The target was a hydrophobin from the stripe rust fungus Puccinia striiformis. The site in question was made of short strands and the loops around them, with exposed nonpolar side chains set among polar and charged ones.

Target sequence: MAAGTRTQAAGRGQQNQPKTAPGNFACTGTLNAGWCVSDVVPGSILGARNFVKANGANPNFTCNGAAQPNKACCKSNFAPDRNGIASTKNVDFCKIL

Starting nanobody (VHH): EVQLVESGGGVVQPGGSLRLSCAASGFTVSEYFMAWYRQAAGIERELIASIFGDGTIDYVDSVKGRFTISRDNSENTMYLQMNSLRAEDTGLYYCARLSFNEFWQTYWGQGTLVTVSS

The predicted pose of the binder on its target:
Amino acid sequence: MAAGTRTQAAGRGQQNQPKTAPGNFACTGTLNAGWCVSDVVPGSILGARNFVKANGANPNFTCNGAAQPNKACCKSNFAPDRNGIASTKNVDFCKIL
Amino acid sequence: EVQLVESGGGVVQPGGSLRLSCAASGFTVSEYFMAWYRQAAGIERELIASIFGDGTIDYVDSVKGRFTISRDNSENTMYLQMNSLRAEDTGLYYCARLSFNEFWQTYWGQGTLVTVSS
């Protein structure tokens, strides 16, 4: 390219670090999977919450349209039970944002 | 159709024991987070014991050591063994399968009454 007018496409090509859009969230490090999480079941000593996978992918996970209002980042091997419930006392698997 | 039916309530003296049952249909109890709640007169229902799908058990402090939650997969039934009952344990006892899918659905039984009195 010449650096002429026709080659700006290469300089405008894919960015290596896309930005997080407003309202979305990124999950970095070992907690790289996005989830949407309910409030704690009132009275639960072990901090039971409902988890659903967030839509999207890094760095643009979203909980829009989910009934679970809280954002979380979890390890890729995190798995709640069949009703989507897990205890949140174990901080090594998930971080509620 | 999901249904939960409690039984086993009754009148008992302080220090006595009762065993509550929650027979489930329409789902498998061992695959879901399930709980016992109780409601004393004039008070909101309160969570007292729960069992996670993986078998982890959680009790509130006021019942810990006196109540035991369990389940029997062959009968598809959850139980609450209540020992050392006290007057403050009087109330309606409900089993529940909590769900936060689409519309915060919770499936309740009809309740079974426990009365602890002399």
């Amino acid at each position: 390219m010449a650096a002429g007018t026709r080659t700006q496409a290469a300089g405008r090509g894919q960015q290596n670090q896309p930005k997080t859009a407003p309202g979305n969230f990124a999950c970095t490090g070992t907690l790289n999977a996005g989830w949407c999480v309910s409030d704690v079941v009132p009275g639960s000593i072990l901090g039971a919450r409902n988890f659903v996978k967030a839509n999207g992918a890094n760095p643009n996970f979203t909980c829009n349209g989910a009934a679970q209002p809280n954002k979380a980042c979890c390890k890729s091997n995190f798995a709640p039970d069949r009703n989507g419930i897990a205890s949140t006392k174990n901080v090594d698997f998930c971080k509620i944002l | 159709e999901v249904q939960l039916v409690e039984s086993g309530g009754g009148v008992v003296q302080p220090g006595g024991s009762l065993r509550l049952s929650c027979a489930a249909s329409g789902f498998t109890v061992s695959e879901y987070f399930m709980a016992w709640y109780r409601q004393a007169a004039g008070i909101e229902r309160e969570l007292i014991a729960s069992i996670f799908g993986d078998g982890t058990i959680d009790y509130v402090d006021s019942v810990k050591g006196r109540f035991t939650i369990s389940r029997d997969n062959s009968e598809n039934t959850m139980y609450l063994q209540m020992n050392s009952l006290r007057a403050e344990d009087t109330g309606l006892y409900y089993c529940a399968r909590l769900s936060f899918n689409e519309f915060w659905q919770t499936y309740w039984g009809q309740g079974t009454l426990v009365t602890v009195s002399s």

Every structure and every effect on binding described here was computed, and none was measured. Numbering runs sequentially along each chain and follows no antibody scheme.

At the start, the binder's Phe33, Phe52 and Phe100 covered a patch around target Ala48 and Ile85. Each step was compared with the reference, meaning the best design up to that point.

Step 1 combined F52L in CDR2 with W104Y in CDR3. Phe52 lay across target Leu46, Ala48, Ile85, Ala86 and Ser87, while Trp104 had no consistent partner. Predicted affinity fell sharply, and the variant could not be placed reliably. Leucine may have been too small to cover that surface, although either substitution could have been responsible.

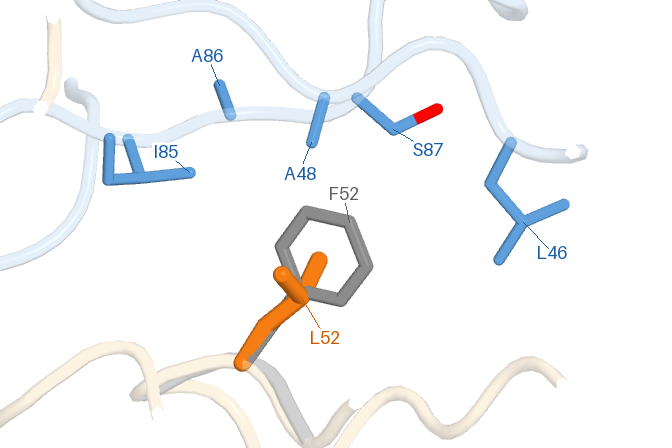
F52L laid onto the reference pose, with the old side chain in gray, the new one in orange and target Leu46, Ala48 and Ile85 to Ser87 in blue. Each close-up shows one of several predicted models, with close polar atoms joined by dashes; the text follows the consensus of the predictions, so the two can differ.

Step 2 paired F33V in CDR1 with W104M. Phe33 rested on target Ala48 and Ile85, and Trp104 was unengaged. The result was a large fall in predicted affinity, with no dependable pose. Valine probably lacked the reach of the ring, but its effect was not isolated.

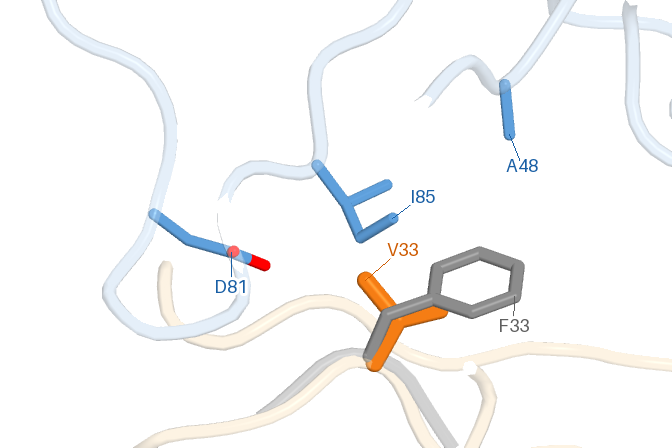
F33V overlaid on the reference pose beside target Ala48, Asp81 and Ile85.

Step 3 made L98F and W104F in CDR3, where the Leu98 backbone hydrogen-bonded to target Asn83 and Trp104 had no regular contact. Predicted affinity fell steeply, and the binding mode was uncertain. Phenylalanine can make the same backbone bond, so altered loop packing seemed a likelier cause.

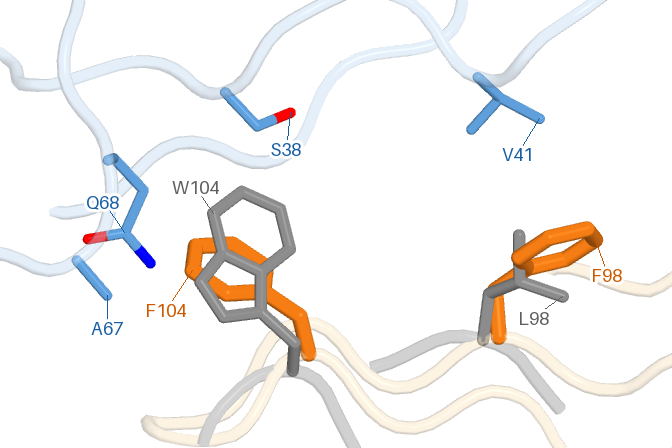
L98F and W104F with target Ser38, Val41, Ala67 and Gln68.

Step 4 was S99T, at a CDR3 serine that only grazed target Asn83. Predicted affinity rose, and the variant became the reference. Thr99 made no lasting contact itself, but its neighbours rearranged. Binder Trp104 now met target Val41 and hydrogen-bonded to the Asp39 backbone, while binder Phe100 left target Val41 and Ile85 and picked up Gln68. Beta-branched threonine restricts the backbone more than serine does, and may have favored a loop shape that presented the tryptophan.

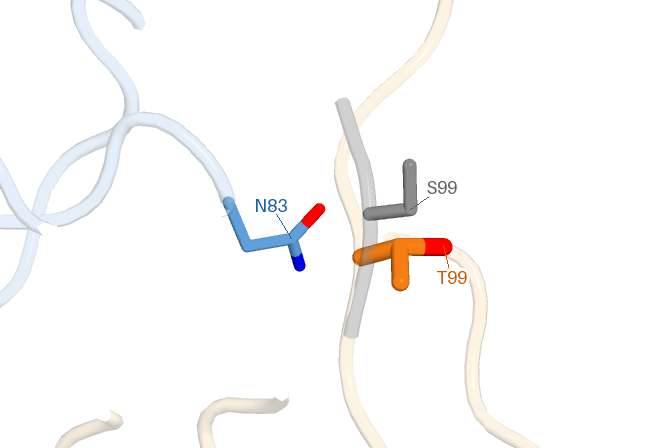
S99T near target Asn83.

Step 5, F33R, replaced the ring lying on target Ala48 and Ile85. Predicted affinity fell heavily and no trustworthy pose emerged. This nonpolar patch presumably offered nothing to offset the cost of burying a charge.

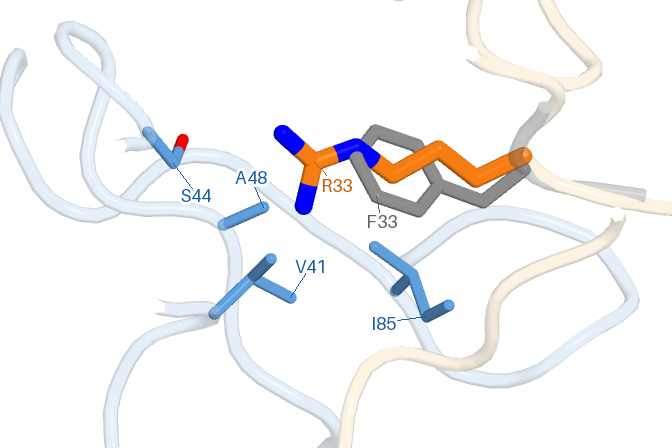
F33R on the reference pose, with target Val41, Ser44, Ala48 and Ile85.

Step 6 introduced E102G and F103T in CDR3. Glu102 leaned on target Ala67, and Phe103 had no stable partner. With a rise in predicted affinity, both substitutions were carried forward. Gly102 only brushed target Ala67 and Thr103 stayed unengaged, so their contacts did not explain the gain. The loop may have turned more easily, but neither substitution could be credited alone.

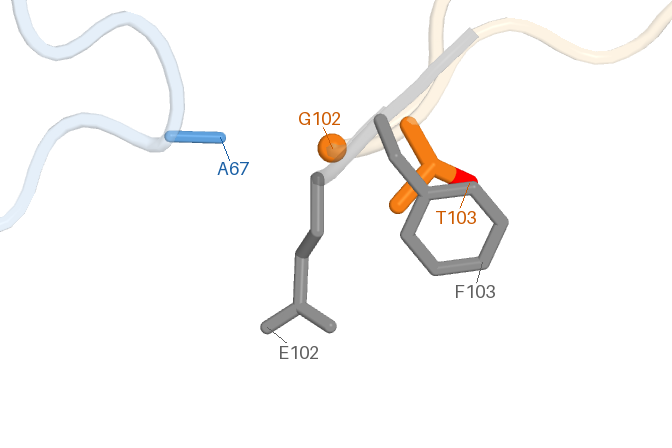
E102G and F103T beside target Ala67.

Step 7 tried G102S and W104F. Gly102 skimmed target Ala67. Trp104 by now hydrogen-bonded to the backbone of target Asp39 and Val40, and nestled against Val41, Pro42, Arg49, Asn50 and Ile85. Predicted affinity fell a long way. The pose shifted, leaving Phe104 against only target Ser38, while Ser102 still skimmed Ala67. Phenylalanine has a smaller ring and lacks the indole NH donor, which plausibly accounted for much of the loss.

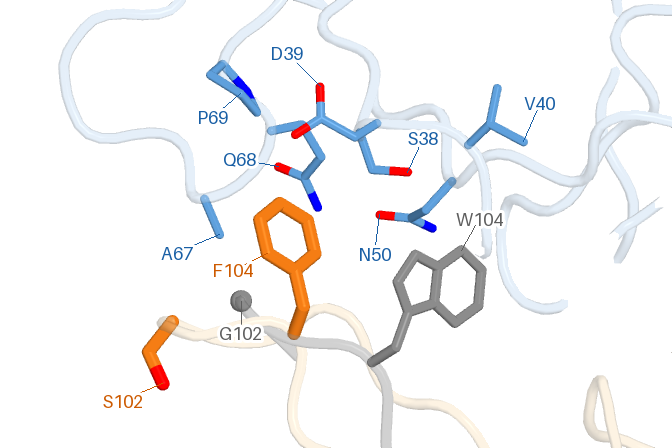
G102S and W104F with target Ser38 to Val40, Asn50 and Ala67 to Pro69.

Step 8 combined F100S with W104M. Phe100 sat against target Ser38, Asn50, Ala67 and Gln68, next to the surface around Val41 that the binder's Trp104 occupied. There was a steep fall in predicted affinity, and no credible pose. Removing both rings probably stripped CDR3 of most of its packing surface.

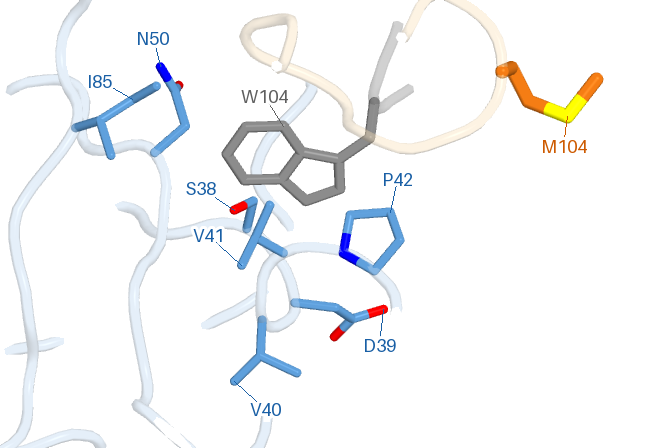
W104M on the reference pose, with target Ser38 to Pro42, Asn50 and Ile85.

Step 9 made F100R alone, at the ring touching target Ser38, Asn50, Ala67 and Gln68. Predicted affinity fell sharply. Yet Arg100 kept contact with target Ser38 and Asn50, formed a salt bridge to Asp39 and hydrogen-bonded to the Ala67 backbone. Those bonds may not have repaid the cost of desolvating and ordering a flexible arginine. A flat ring can suit even a polar surface.

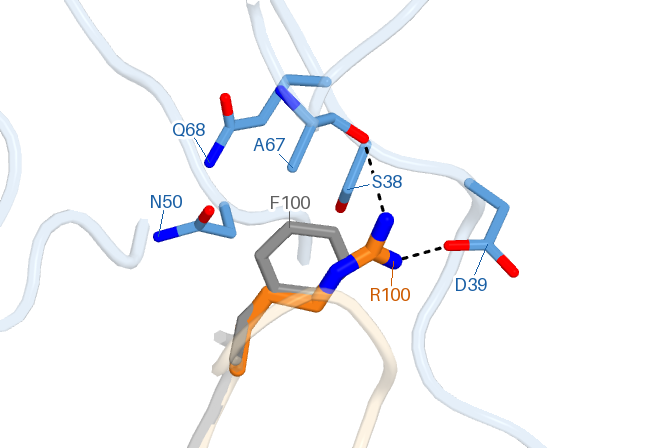
F100R among target Ser38, Asp39, Asn50, Ala67 and Gln68.

Step 10 brought together F33W, at the contact with target Ala48 and Ile85, and F100T, at the contact around target Asn50 and Gln68. Predicted affinity fell far below the reference, without a reliable pose. Crowding at binder position 33, lost coverage at 100, or both could have been the cause.

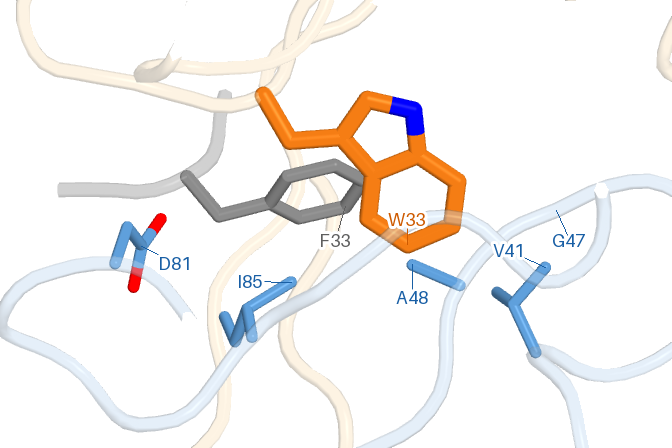
F33W with target Val41, Gly47, Ala48, Asp81 and Ile85.

Step 11 was E31D in CDR1 plus W104V. Glu31 lay against target Arg82, and Trp104 held the target loop from Asp39 to Pro42. The fall in predicted affinity was large. Asp31 kept its contact, adding a salt bridge to target Arg82 and a backbone hydrogen bond to Asn83, but Val104 had no steady partner. Framework hydrogen bonds to target Pro42 and Gly43 also disappeared. The missing indole was the likelier cause.

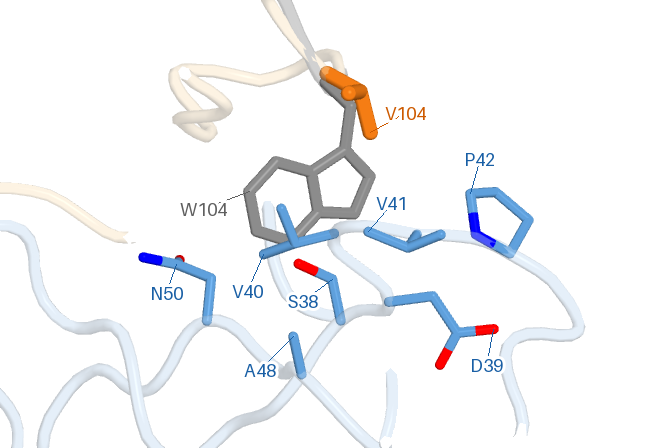
W104V with target Ser38 to Pro42, Ala48 and Asn50.

Step 12, E31T, changed only the glutamate beside target Arg82. Predicted affinity was essentially unchanged, and the reference stayed. Thr31 still touched target Arg82 and its backbone bonded to Asn83, suggesting that a negative charge was dispensable here. That also pointed toward W104V as the problem in the preceding step.

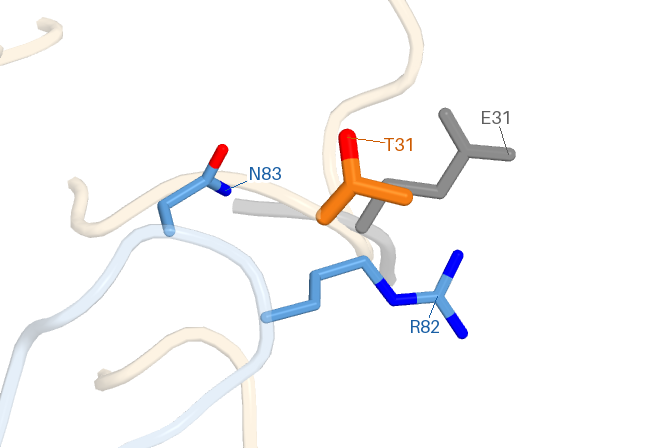
E31T next to target Arg82 and Asn83.

Step 13 was D58W in CDR2, where Asp58 touched target Leu46 and formed a salt bridge with Lys89. Predicted affinity fell. Trp58 lay against target Leu46 and Gly47, but the salt bridge was gone, as was the contact between binder Val60 and target Leu46. Nonpolar bulk apparently did not make up for the carboxylate.

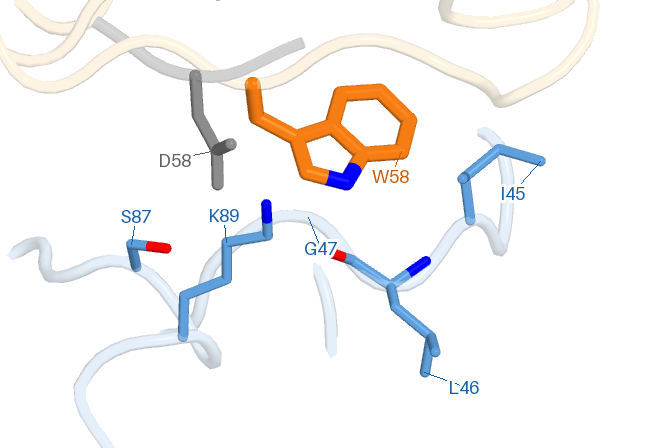
D58W with target Ile45 to Gly47, Ser87 and Lys89.

Step 14 combined F33I and F52M. Both rings touched target Ala48 and Ile85, and Phe52 also reached Ala86 and Ser87. Predicted affinity fell greatly. Ile33 kept only target Ile85, and Met52 only Ile85 and Ala86. Neither covered target Ala48, which suggested that the patch needed the breadth of the rings as well as their hydrophobicity.

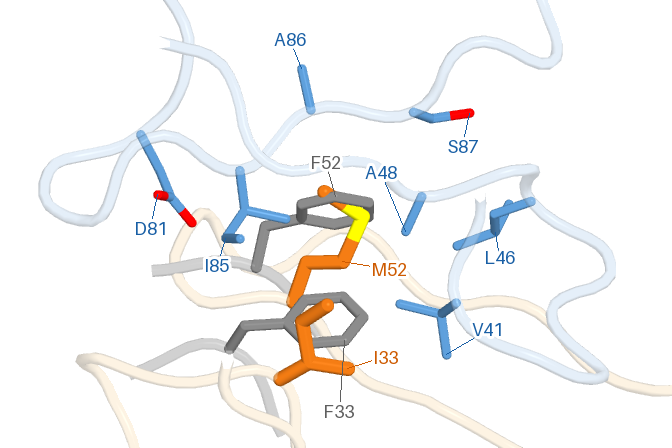
F33I and F52M with target Leu46, Ala48 and Ile85 to Ser87.

Step 15 made G53H in CDR2 and T106S in CDR3. The Gly53 backbone hydrogen-bonded to target Asp81, and Thr106 just reached target Pro42. Predicted affinity rose, and both entered the reference. His53 settled against target Pro80 and Asp81, whereas Ser106 had no persistent contact. Binder Tyr32 gained target Arg82 and the binder's Phe33 backbone bonded to target Asp81, although framework hydrogen bonds to target Pro42 and Gly43 were lost. Histidine probably filled space that glycine had left empty, but T106S may also have contributed.

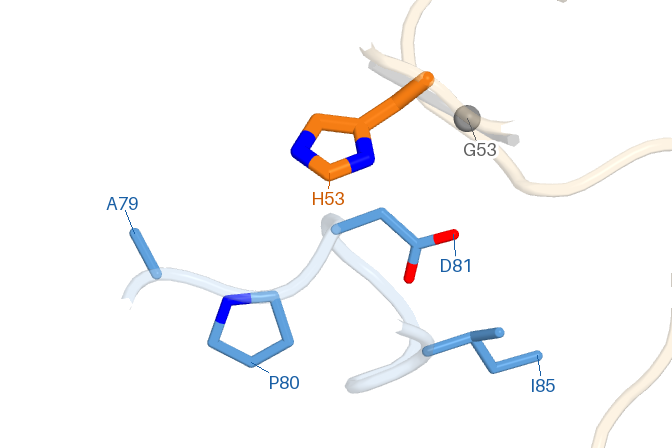
G53H with target Ala79 to Asp81 and Ile85.

Step 16 paired F52P with G102Y. Phe52 covered target Leu46, Ala48, Ala86 and Ser87, and Gly102 lightly touched target Ala67. A sharp fall in predicted affinity followed. Tyr102 rested on target Ala67, but Pro52 scarcely reached target Ser87, and binder Asp58 lost its bonds to target Ser44 and Ile45. Besides removing the aromatic face, proline may have distorted CDR2.

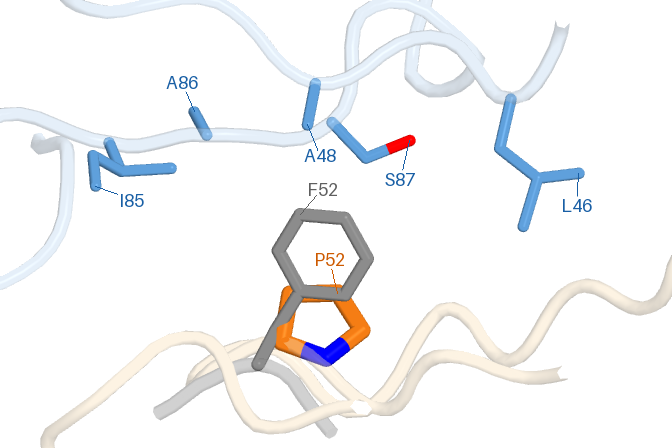
F52P with target Leu46, Ala48 and Ile85 to Ser87.

Step 17 was R97K, at a CDR3 arginine in marginal contact with target Asn83. Predicted affinity held about level, and the reference was retained. Lys97 was just as peripheral, as might be expected of a charge-preserving swap at the edge of the interface.

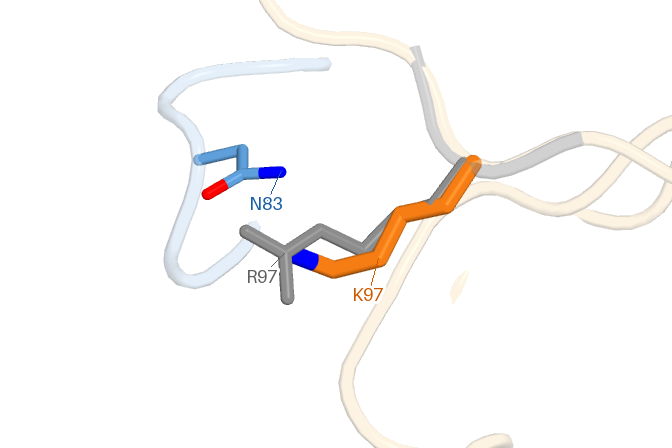
R97K near target Asn83.

Step 18 tried L98W. Leu98 now touched target Val41 in addition to its backbone bond with Asn83. Predicted affinity fell steeply, leaving no dependable pose. Together with the earlier variant containing L98F, this suggested too little room for an aromatic ring.

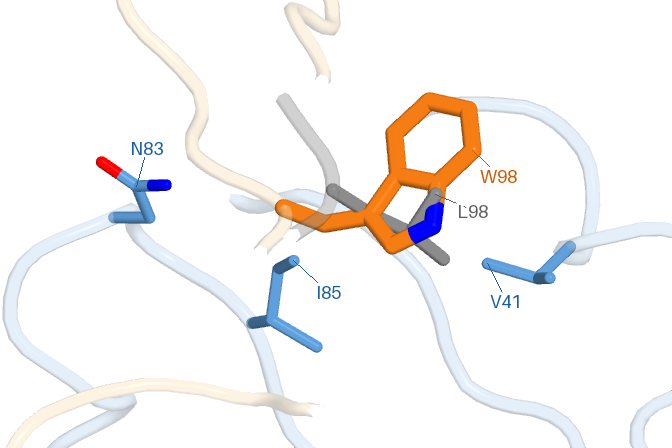
L98W overlaid on the reference pose, with target Val41, Asn83 and Ile85.

Step 19 combined D58L and W104V. In this reference, Asp58 hydrogen-bonded to target Ser44 and the backbone of Ile45 and Leu46. Trp104 bonded to the target's Asp39 backbone and lay against Val41, Arg49, Asn50 and Ile85. Predicted affinity fell by a wide margin. The pose moved, with Leu58 touching only target Leu46 and Val104 grazing target Asn83. Neither new side chain could form hydrogen bonds, which probably loosened the hold on the target loop.

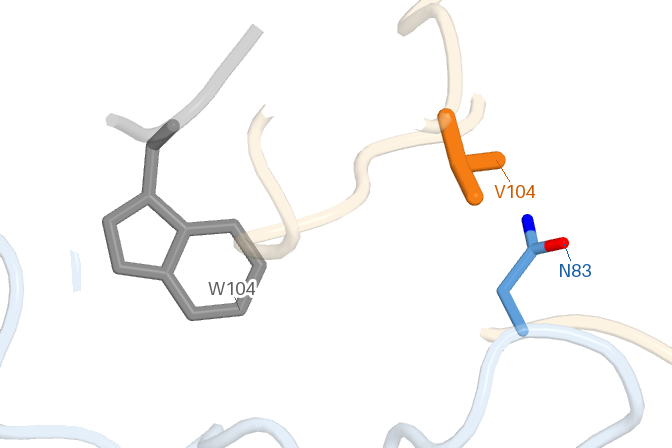
W104V near target Asn83, with the old binder laid onto the new pose.

The best design was the one from step 15. It carried G53H, S99T, E102G, F103T and T106S, and its predicted affinity was far above that of the start, with a confidently modelled interface.

Its sequence: EVQLVESGGGVVQPGGSLRLSCAASGFTVSEYFMAWYRQAAGIERELIASIFHDGTIDYVDSVKGRFTISRDNSENTMYLQMNSLRAEDTGLYYCARLTFNGTWQSYWGQGTLVTVSS

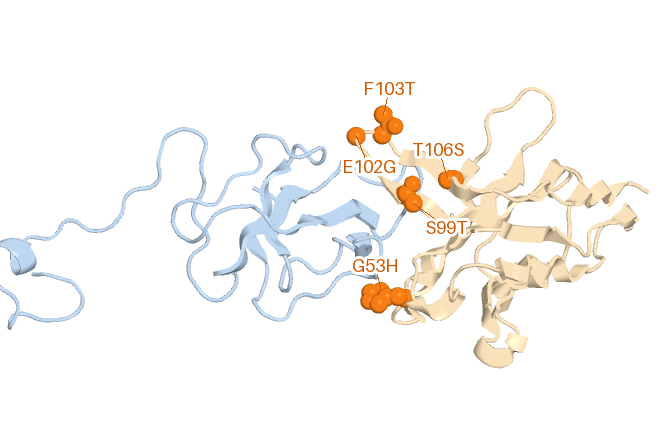
The whole final complex, with the target in pale blue, the binder in pale orange and the side chains that differ from the start as orange spheres.

Overall, the predictions favored an aromatic core on the binder: Phe33 and Phe52 over the target strands around Ala48 and Ile85 to Ser87, Phe100 against target Asn50 and Gln68, and Trp104 beside target Val41, bonded to the Asp39 backbone. The case for Phe52 and Trp104 rested on contacts and paired substitutions, since neither was changed alone.

Around that core, they favored a small hydrogen-bond acceptor, Asp58, facing target Ser44 to Leu46, and a medium aliphatic residue, Leu98, near target Val41. Thr99 seemed to help by shaping CDR3, as the Gly102 and Thr103 pair may have done. His53, introduced with Ser106, extended the interface to target Pro80. Binder positions 31 and 97 tolerated threonine and lysine, respectively. The changes to avoid, on these predictions, were shrinking the core rings, putting arginine at 33 or 100, and adding aromatic bulk at 58 or 98.